Changing a minibinder against a GGDEF domain

The starting design is a 63-residue helical minibinder that lays its second and third helices across a mostly helical face of its target, a GGDEF domain-containing protein from Hyphomicrobiales.

Starting design: MTLKEQADKLSDEDKELFIYLLSKRIYYLDEDIDEDDIIEYFEDSYDFALSVIEIIKKEKEKQ

Target: MSETDALTGLYNRRKLLETLDERHAAFAQQKAQTAVVVFDVDDFKRLNDELGHHAGDAALVEIARLCRENLRKSDVVARLGGDEFVIVMPGTDVSDALDIAERLRTQVPVTLRDTVRYASTISCGVSAFAVPDRLASDILTRADAGLYRSKRAGRNQVSSV

Folding the sequences together gives this model.
């Protein structure tokens, strides 16, 4: 089975979940911390509706490029269909992950304006493994709650829970 | 209190978040999951989503 997203070349959902299983085991056994950022493109449907799906695809490709330029080799970046992305950052706590997410958040509208002439923003949720986490996907669900808060607070922001 | 009783007491806003979190857990479901494991996965998902909502509610009460 493929491990990468055909449009962006980032990892896909399957590889993401495998990575999180590995990181969860490392946290449980060695207390090796990992943080994640989940984010999506604000009003992505509107971008597609106004400029066409080719522009939407170009925006996703530019976001993927920005992630690769701003993240360490050890970081894992995945696209989960549509406009959703996840970054997995071994050796990173919530505070550092919030800073990294904030940097990406500020850069995305700039690069999209320059490349697809539509300055969409992103909303982000951040989390790290916690002792009560039973499943590797618990880190994602907690980050998803942060993403939800970012969207409800007006989008274009980063939250953690 | 049972998980159902806890979920039934959620406000409309909290129900929206609960449904959102469960939809994400469905999205993260391993397509190759065994039938024996799927019930446990959804039970854990239900429980975890409620716990996240409770954390958020406590944060709001401190503000």
């Amino acid at each position: 089975m493929s491990e990468t997203d055909a449009l962006t070349g980032l990892y896909n959902r399957r590889k993401l979940l495998e990575t999180l299983d590995e990181r969860h085991a490392a946290f449980a056994q060695q207390k090796a911390q990992t943080a994640v950022v989940v984010f999506d493109v604000d009003d992505f449907k509107r971008l597609n509706d106004e400029l066409g799906h080719h522009a939407g695809d170009a925006a996703l490709v530019e976001i993927a490029r920005l992630c690769r330029e701003n993240l360490r080799k050890s970081d894992v970046v995945a696209r989960l269909g549509g406009d959703e992305f996840v970054i997995v950052m071994p050796g990173t706590d919530v505070s550092d992950a919030l800073d990294i997410a904030e940097r990406l958040r500020t850069q995305v509208p700039v690069t999209l304006r320059d490349t697809v002439r539509y300055a969409s923003t992103i909303s982000c949720g951040v989390s790290a493994f916690a002792v009560p986490d039973r499943l590797a996907s618990d880190i994602l669900t907690r980050a998803d709650a942060g993403l939800y808060r970012s969207k409800r607070a007006g989008r274009n922001q980063v939250s953690s829970v | 209190m049972t998980l159902k009783e806890q979920a039934d007491k959620l406000s409309d806003e909290d129900k929206e978040l609960f449904i959102y979190l469960l939809s994400k857990r469905i999205y993260y479901l391993d397509e190759d999951i065994d039938e024996d494991d799927i019930i446990e996965y959804f039970e854990d998902s239900y429980d975890f989503a409620l716990s996240v909502i409770e954390i958020i509610k406590k944060e709001k009460e401190k503000q």

Residues belong to the binder unless marked as the target's. On the second helix, Leu17, Tyr20, Leu21 and Tyr28 cover the surface around target Asp144 and Tyr148, while Lys24 and Arg25 form salt bridges with target Glu84 and Asp138, respectively. The third helix runs from target Arg134 to target Val161. Every structure and outcome here comes from computation, not from an assay. Each step modifies the current lead, initially the starting design.

Step 1. Tyr27 rests against target Arg13 and Leu80, with a hydrogen bond to the latter's backbone, while Glu16 and Glu31 only graze the target. What does Glu16Gln/Tyr27Phe/Glu31Gly do?

Result: The predicted effect is strongly negative, and no reliable pose emerges. Losing the tyrosine hydroxyl or loosening the loop with glycine could be responsible.

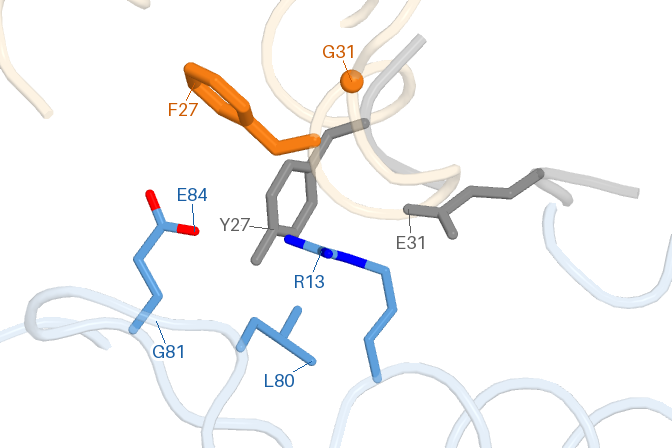
Tyr27Phe/Glu31Gly near target Arg13, Leu80 and Glu84, with old side chains gray, new ones orange and target residues blue. Here and below, any dashes link polar atoms that lie close in one sampled model; the text goes by what most predictions agree on, which may be fewer bonds.

Step 2. Tyr28 contacts target Ser137 and Leu140 and hydrogen bonds to target Asp144. Asp44 pairs with target Arg134, Phe48 covers target Asp138, Thr141 and Arg142, and Ile56 meets target Val161. How does Tyr28His/Asp44Phe/Phe48Leu/Ile56Arg fare?

Result: It comes out far behind in the prediction. The binder shifts, His28 moves to target Arg13 and Leu17, and Arg56 lands near target Arg152. Lost polar contacts and repulsion between like charges may both contribute.

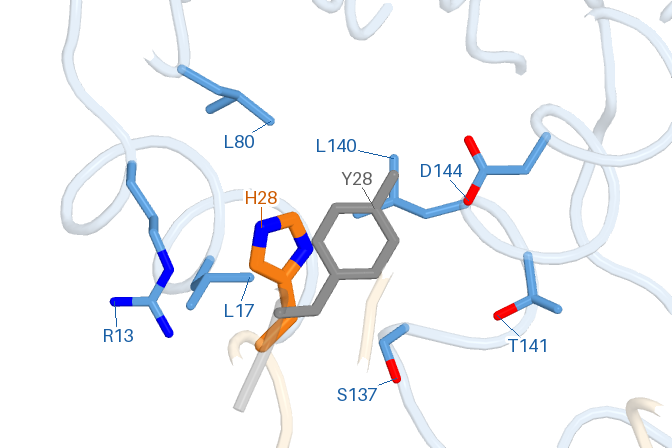
Tyr28His with target Arg13, Leu17, Leu140 and Asp144.

Step 3. Tyr28 offers target Asp144 both packing and a hydrogen bond. What happens with Tyr28Phe alone?

Result: This is expected to reduce affinity sharply, and the binder can no longer be placed with confidence. Only a hydroxyl is removed, which suggests that its bond to the target carboxylate anchors the interface.

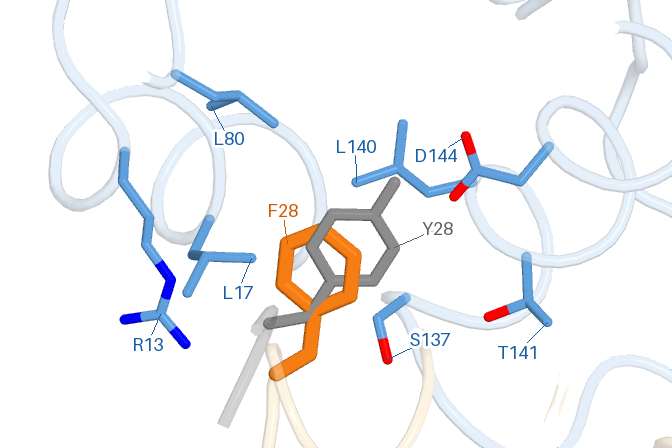
Tyr28Phe with target Ser137, Leu140 and Asp144.

Step 4. Asp30, in the loop after the second helix, just brushes target Arg13. What follows from Asp30Arg?

Result: The change is expected to enhance affinity, and the variant becomes the current lead. Arg30 lies against target Leu17 and forms a salt bridge with target Asp21. Its long chain and positive tip probably suit this pairing of nonpolar and acidic neighbours.

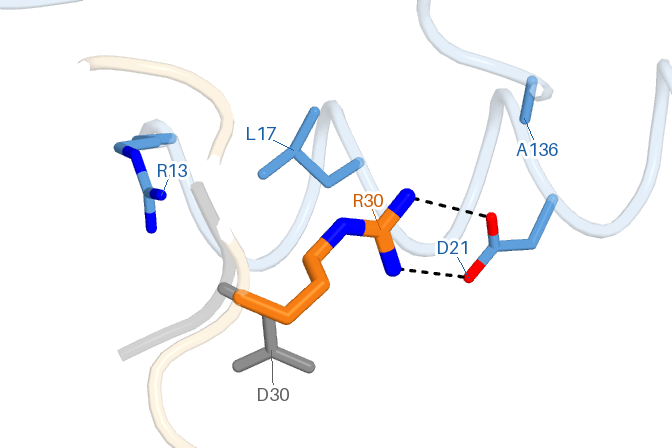
Asp30Arg with target Arg13, Leu17 and Asp21.

Step 5. Arg30 and Asp44 pair with target Asp21 and Arg134, respectively. Tyr41 rests on target Leu135, and Ile56 on target Arg149 and Val161. What about Arg30Asn/Tyr41Leu/Asp44Gly/Ile56Leu?

Result: The set is predicted to be very damaging and yields no dependable pose. Removing charged partners is a plausible cause, and glycine may also weaken the third helix.

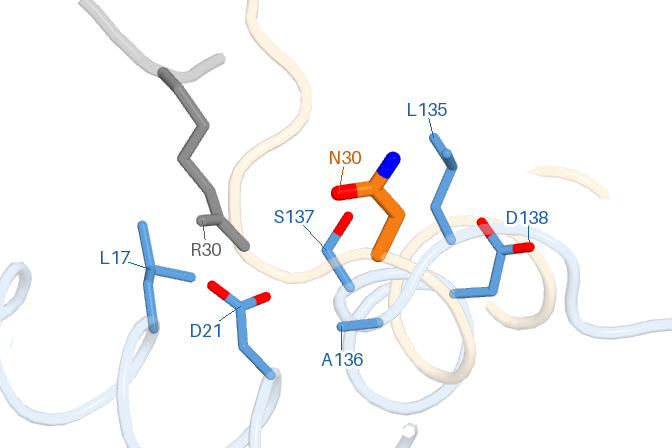
Arg30Asn laid onto the earlier design's pose, with target Leu17 and Asp21.

Step 6. Glu59, late in the third helix, forms a salt bridge with target Arg149. How does Glu59Gln compare?

Result: It falls far behind in the prediction. Gln59 settles against target Val161, the pose moves, and Arg25 loses its bonds to target Asp138 and Thr141. A negative charge hereabouts may help keep the binder aligned.

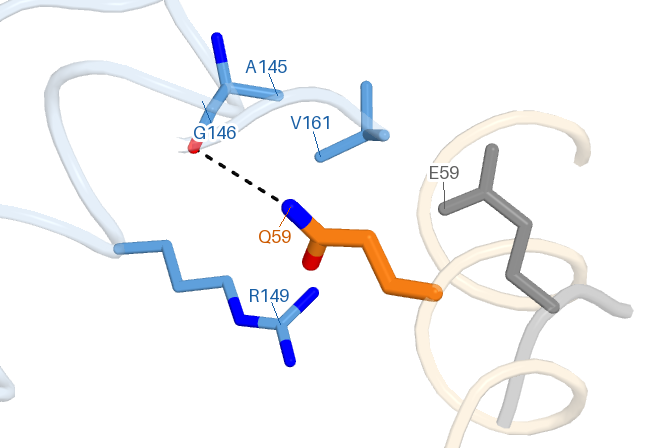
Glu59Gln near target Arg149 and Val161, with the old binder laid onto the new pose.

Step 7. Glu13 skims target Tyr148, Tyr28 bonds to target Asp144, Tyr41 meets target Leu135, and Ile56 contacts target Arg149 and Val161. What does Glu13Val/Tyr28Arg/Tyr41Leu/Ile56Trp do?

Result: Affinity is expected to drop steeply, and the pose is uncertain. Given step 3, losing Tyr28 could be enough, although the other changes may contribute.

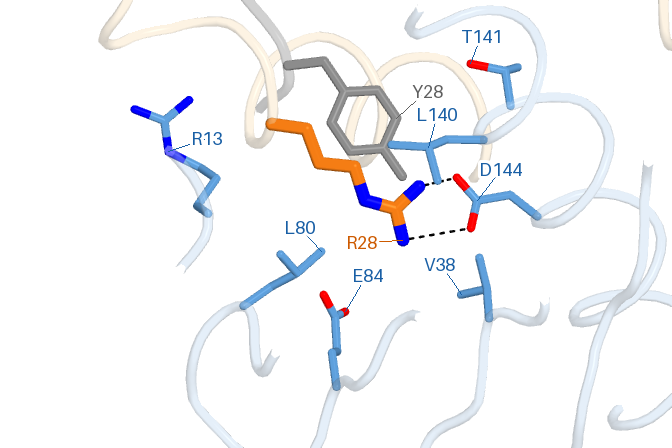
Tyr28Arg with target Glu84, Leu140 and Asp144.

Step 8. Tyr27 lies on target Arg13 and Leu80, Arg30 pairs with target Asp21, and Glu59 with target Arg149. What is the effect of Tyr27Lys/Arg30Lys/Glu59Asp?

Result: The predicted effect is negative. In a shifted pose, Asp59 keeps its salt bridge and Lys27 gains one to target Glu84, but the ring's packing is gone and Lys30 misses target Asp21. Positive charge alone seems not to reproduce arginine's fit.

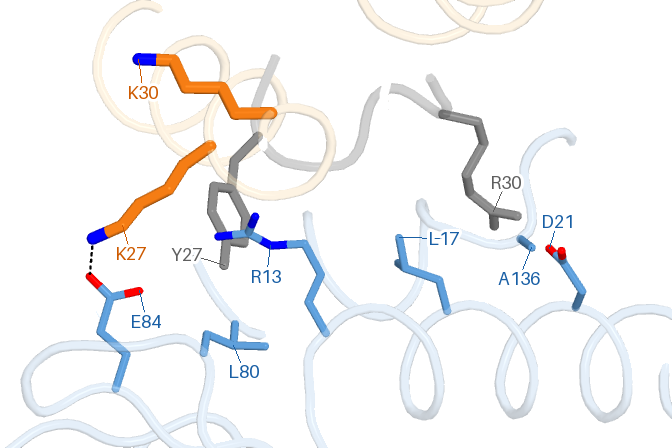
Tyr27Lys/Arg30Lys with target Arg13, Asp21, Leu80 and Glu84.

Step 9. Tyr27 contacts target Arg13 and Leu80, the Leu29 backbone bonds to target Arg13, and Arg30 reaches target Leu17 and Asp21. How does Tyr27Trp/Leu29Gly/Arg30Ser fare?

Result: It comes out behind in the prediction. Trp27 keeps hold of target Arg13 but not target Leu80, Gly29 loses the backbone bond, and Ser30 hardly reaches the target. The loop is probably less well secured.

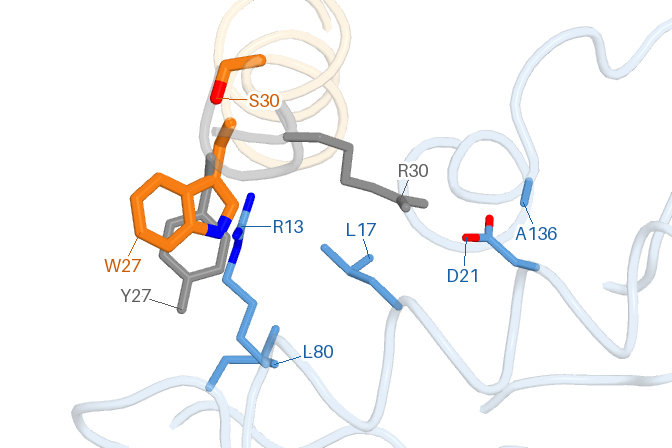
Tyr27Trp/Arg30Ser with target Arg13, Asp21 and Leu80.

Step 10. Leu21 sits on target Thr141, Asp144 and Ala145, and Phe48 on target Asp138, Thr141 and Arg142. Glu13 grazes target Tyr148, and Glu59 pairs with target Arg149. What about Glu13Tyr/Leu21Tyr/Phe48Met/Glu59Gln?

Result: This is predicted to be severely damaging, with no trustworthy pose. Tyrosine may crowd position 21, but Glu59Gln alone already carries a large penalty in this background.

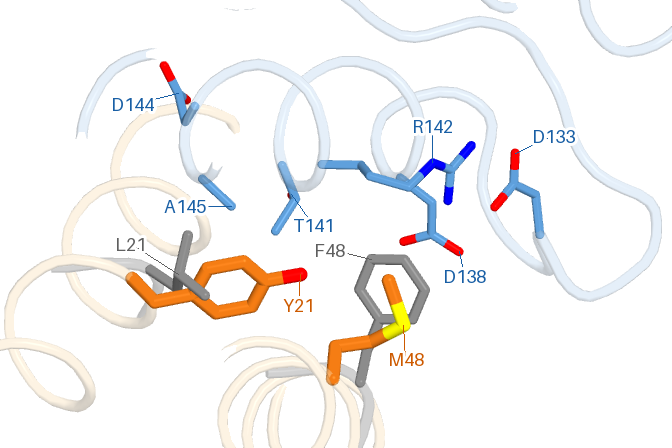
Phe48Met/Leu21Tyr with target Thr141, Arg142, Asp144 and Ala145.

Step 11. Ile56 touches target Arg149 and Val161, Glu59 pairs with that arginine, and Ile53 and Lys60 have no consistent target contact. What does Ile53Val/Ile56Val/Glu59Gln/Lys60Glu do?

Result: It comes out ahead in the prediction and becomes the current lead. Val56 preserves the packing, Gln59 hydrogen bonds to target Arg149, and Glu60 takes over the salt bridge. Glu13 also pairs with target Arg152. Moving the acid instead of removing it may explain the contrast with step 6, though no variant isolates this.

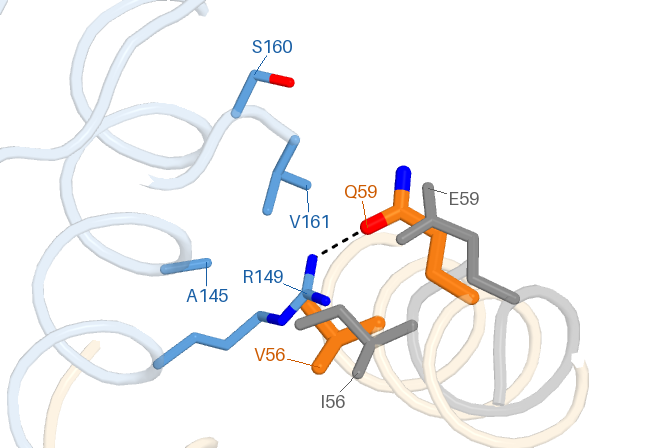
Ile56Val/Glu59Gln with target Arg149 and Val161.

Step 12. Tyr20 lies on target Asp144 and Tyr148, and Leu21 on target Thr141, Asp144 and Ala145. Asp44 and Glu60 pair with target Arg134 and Arg149, respectively. What follows from Tyr20Glu/Leu21Arg/Asp44Leu/Glu60Asn?

Result: A large reduction in affinity is expected, and no clear pose is found. Putting charges into the packed centre while removing them from the edges is a likely cause.

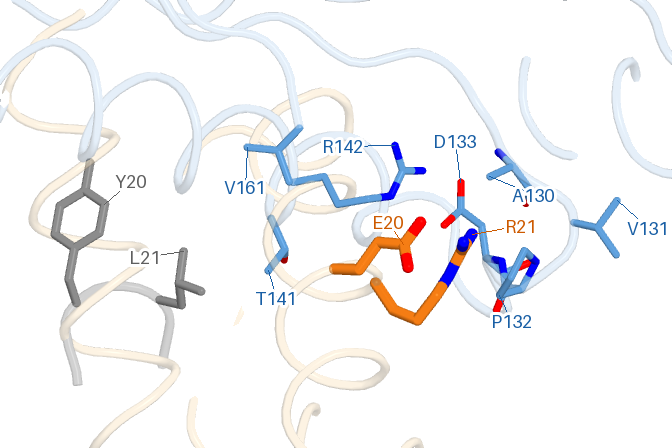
Leu21Arg/Tyr20Glu laid onto the earlier design's pose, with target Asp133, Thr141 and Arg142.

Step 13. Val52 contacts target Arg142, while Ser23 and Asp47 have no regular partner on the target. How does Ser23Lys/Asp47Ala/Val52Met compare?

Result: The set is predicted to be advantageous and is carried forward. Met52 still meets target Arg142, and Lys23 and Ala47 remain unengaged. Arg25, Arg30 and Ile55 gain packing against target Ser137, Asp21 and Val161, respectively, while Asp44 loses its salt bridge. The contacts offer no clear explanation, though alanine may steady the helix.

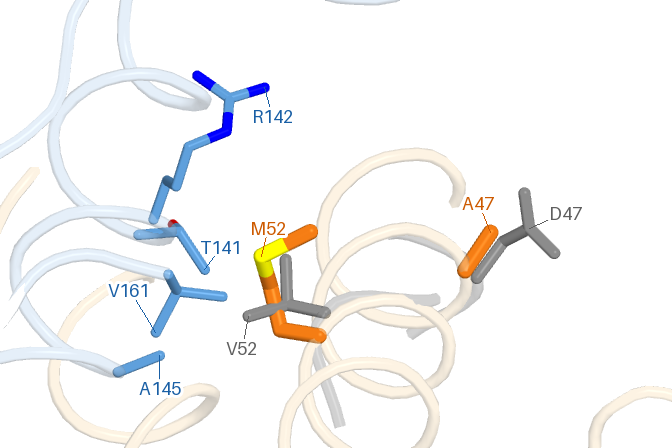
Val52Met/Asp47Ala with target Thr141, Arg142 and Ala145.

Step 14. Arg30 lies along target Leu17 and pairs with target Asp21. What happens with Arg30Met?

Result: The predicted effect is heavily negative. Met30 finds no lasting contact, and Leu29 loses its backbone bond to target Arg13. Length without the charged tip is apparently insufficient.

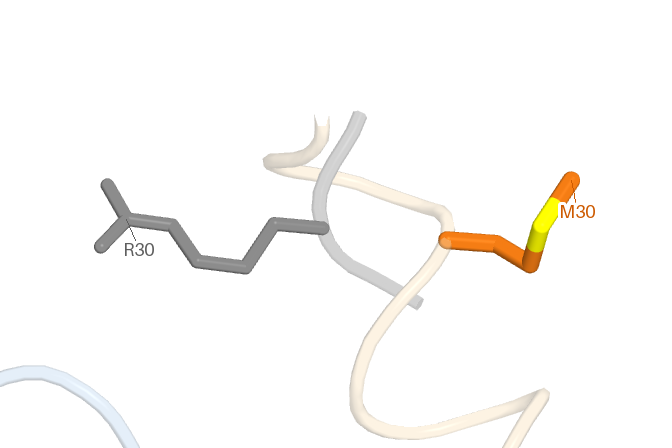
Arg30Met with the old binder laid onto the new pose and no target residue near enough to draw.

Step 15. Leu29 bonds through its backbone to target Arg13, Tyr41 rests on target Leu135, and Asp34 has no stable target contact. What does Leu29Ala/Asp34Thr/Tyr41Phe do?

Result: The variant comes out far behind in the prediction. Ala29 and Phe41 retain those contacts, so the cause is unclear. Arg30 loses its packing against target Leu17 and Asp21, perhaps because the loop changes shape.

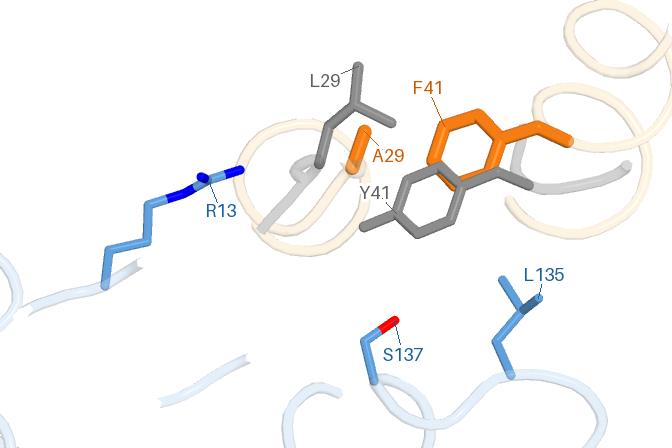
Tyr41Phe/Leu29Ala with target Arg13, Leu135 and Ser137.

Step 16. Glu13 pairs with target Arg152, Met52 touches target Arg142, and Lys62 has no regular target partner. What about Glu13Asp/Met52Val/Lys62Asn?

Result: This is expected to reduce affinity. Val52 keeps its contact, but the shorter Asp13 loses the salt bridge. Reduced reach at either position may matter.

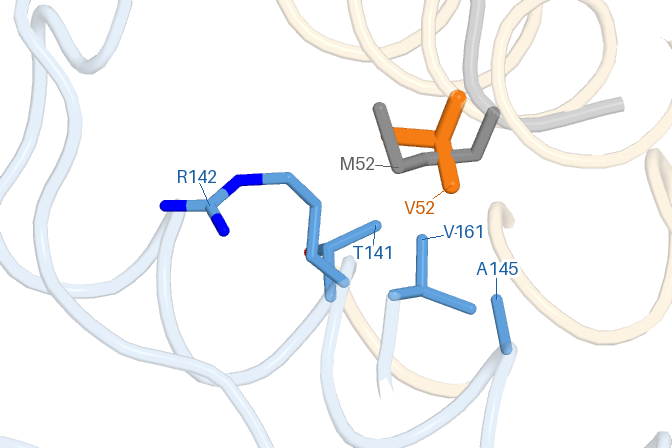
Met52Val with target Thr141, Arg142 and Ala145.

Step 17. Leu17 rests on target Tyr148, Lys24 pairs with target Glu84, and Tyr27 holds target Arg13 and Leu80. Glu60 now only brushes target Arg149. How does Leu17Met/Lys24Tyr/Tyr27Ile/Glu60Ala fare?

Result: It is predicted to be highly damaging. Met17 and Tyr24 broaden their contacts, but Ile27 and Ala60 disengage, and Tyr28 loses its hydrogen bond to target Asp144. Tyr24, now against target Leu140 and Asp144, may be displacing Tyr28.

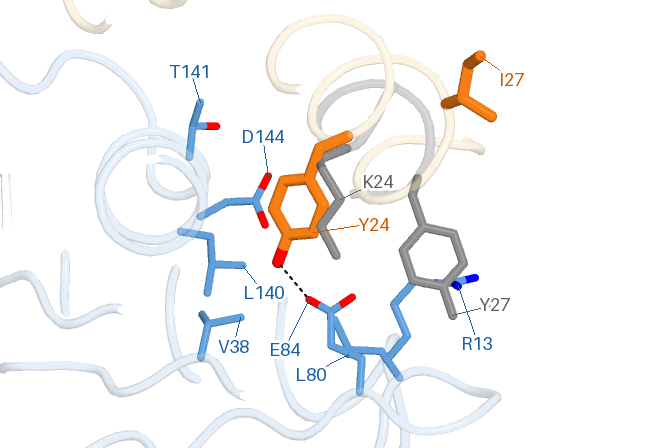
Lys24Tyr/Tyr27Ile with target Arg13, Glu84, Leu140 and Asp144.

Step 18. The terminal Gln63 makes only glancing contact with target Arg149. What does Gln63Arg do?

Result: It is predicted to be tolerated, with essentially no difference, so the current lead stays. Arg63 sits near the like charge of target Arg149, and Glu13 loses its salt bridge. A flexible chain end may soften the repulsion.

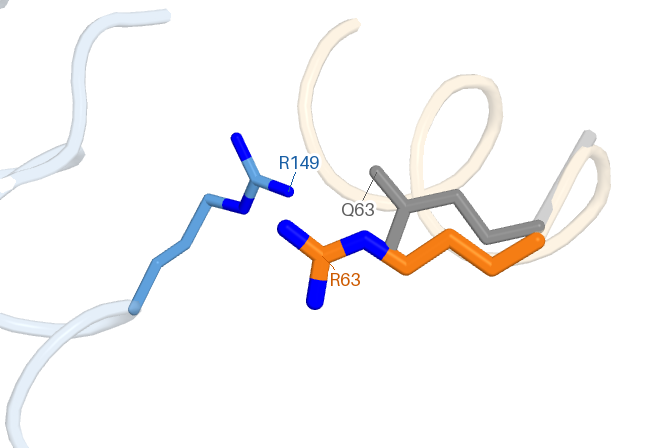
Gln63Arg with target Arg149.

The best design is the one from step 13, far ahead of the start in the prediction and with a confidently modelled interface. It combines steps 4, 11 and 13 as Ser23Lys/Asp30Arg/Asp47Ala/Val52Met/Ile53Val/Ile56Val/Glu59Gln/Lys60Glu.

Final design: MTLKEQADKLSDEDKELFIYLLKKRIYYLREDIDEDDIIEYFEDSYAFALSMVEIVKKQEEKQ

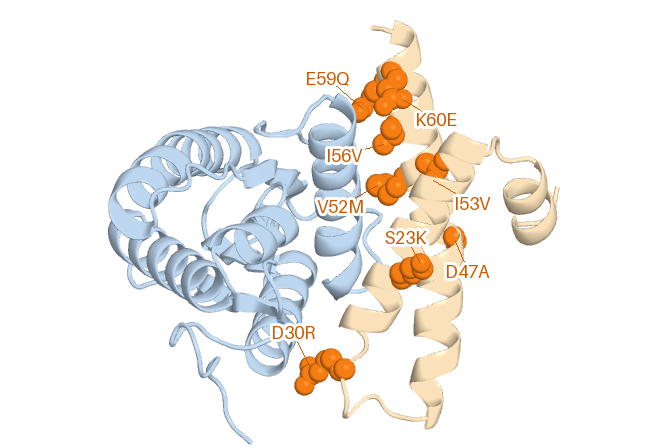
The whole final complex, with the target pale blue, the binder pale orange and side chains that differ from the start as orange spheres.

The predictions most clearly favor tyrosine at position 28, donating a hydrogen bond to target Asp144, and arginine at 30, spanning target Leu17 and Asp21. Less directly, they support Tyr27 against target Arg13 and Leu80, and uncharged packing from Leu17, Tyr20, Leu21 and Phe48 along the central target helix. Around that core, the favored design matches charges: Lys24 with target Glu84, Arg25 with target Asp138, and Glu13 with target Arg152.

Along the third helix, the predictions favor nonpolar side chains at 52, 55 and 56, with an acid at 59 or 60 near target Arg149. They disfavor removing the Tyr28 hydroxyl or the Arg30 charge. On the weaker evidence of combined changes, they also argue against bulky or charged replacements for Leu21, a ring at 24, and glycine in the loop beside target Arg13.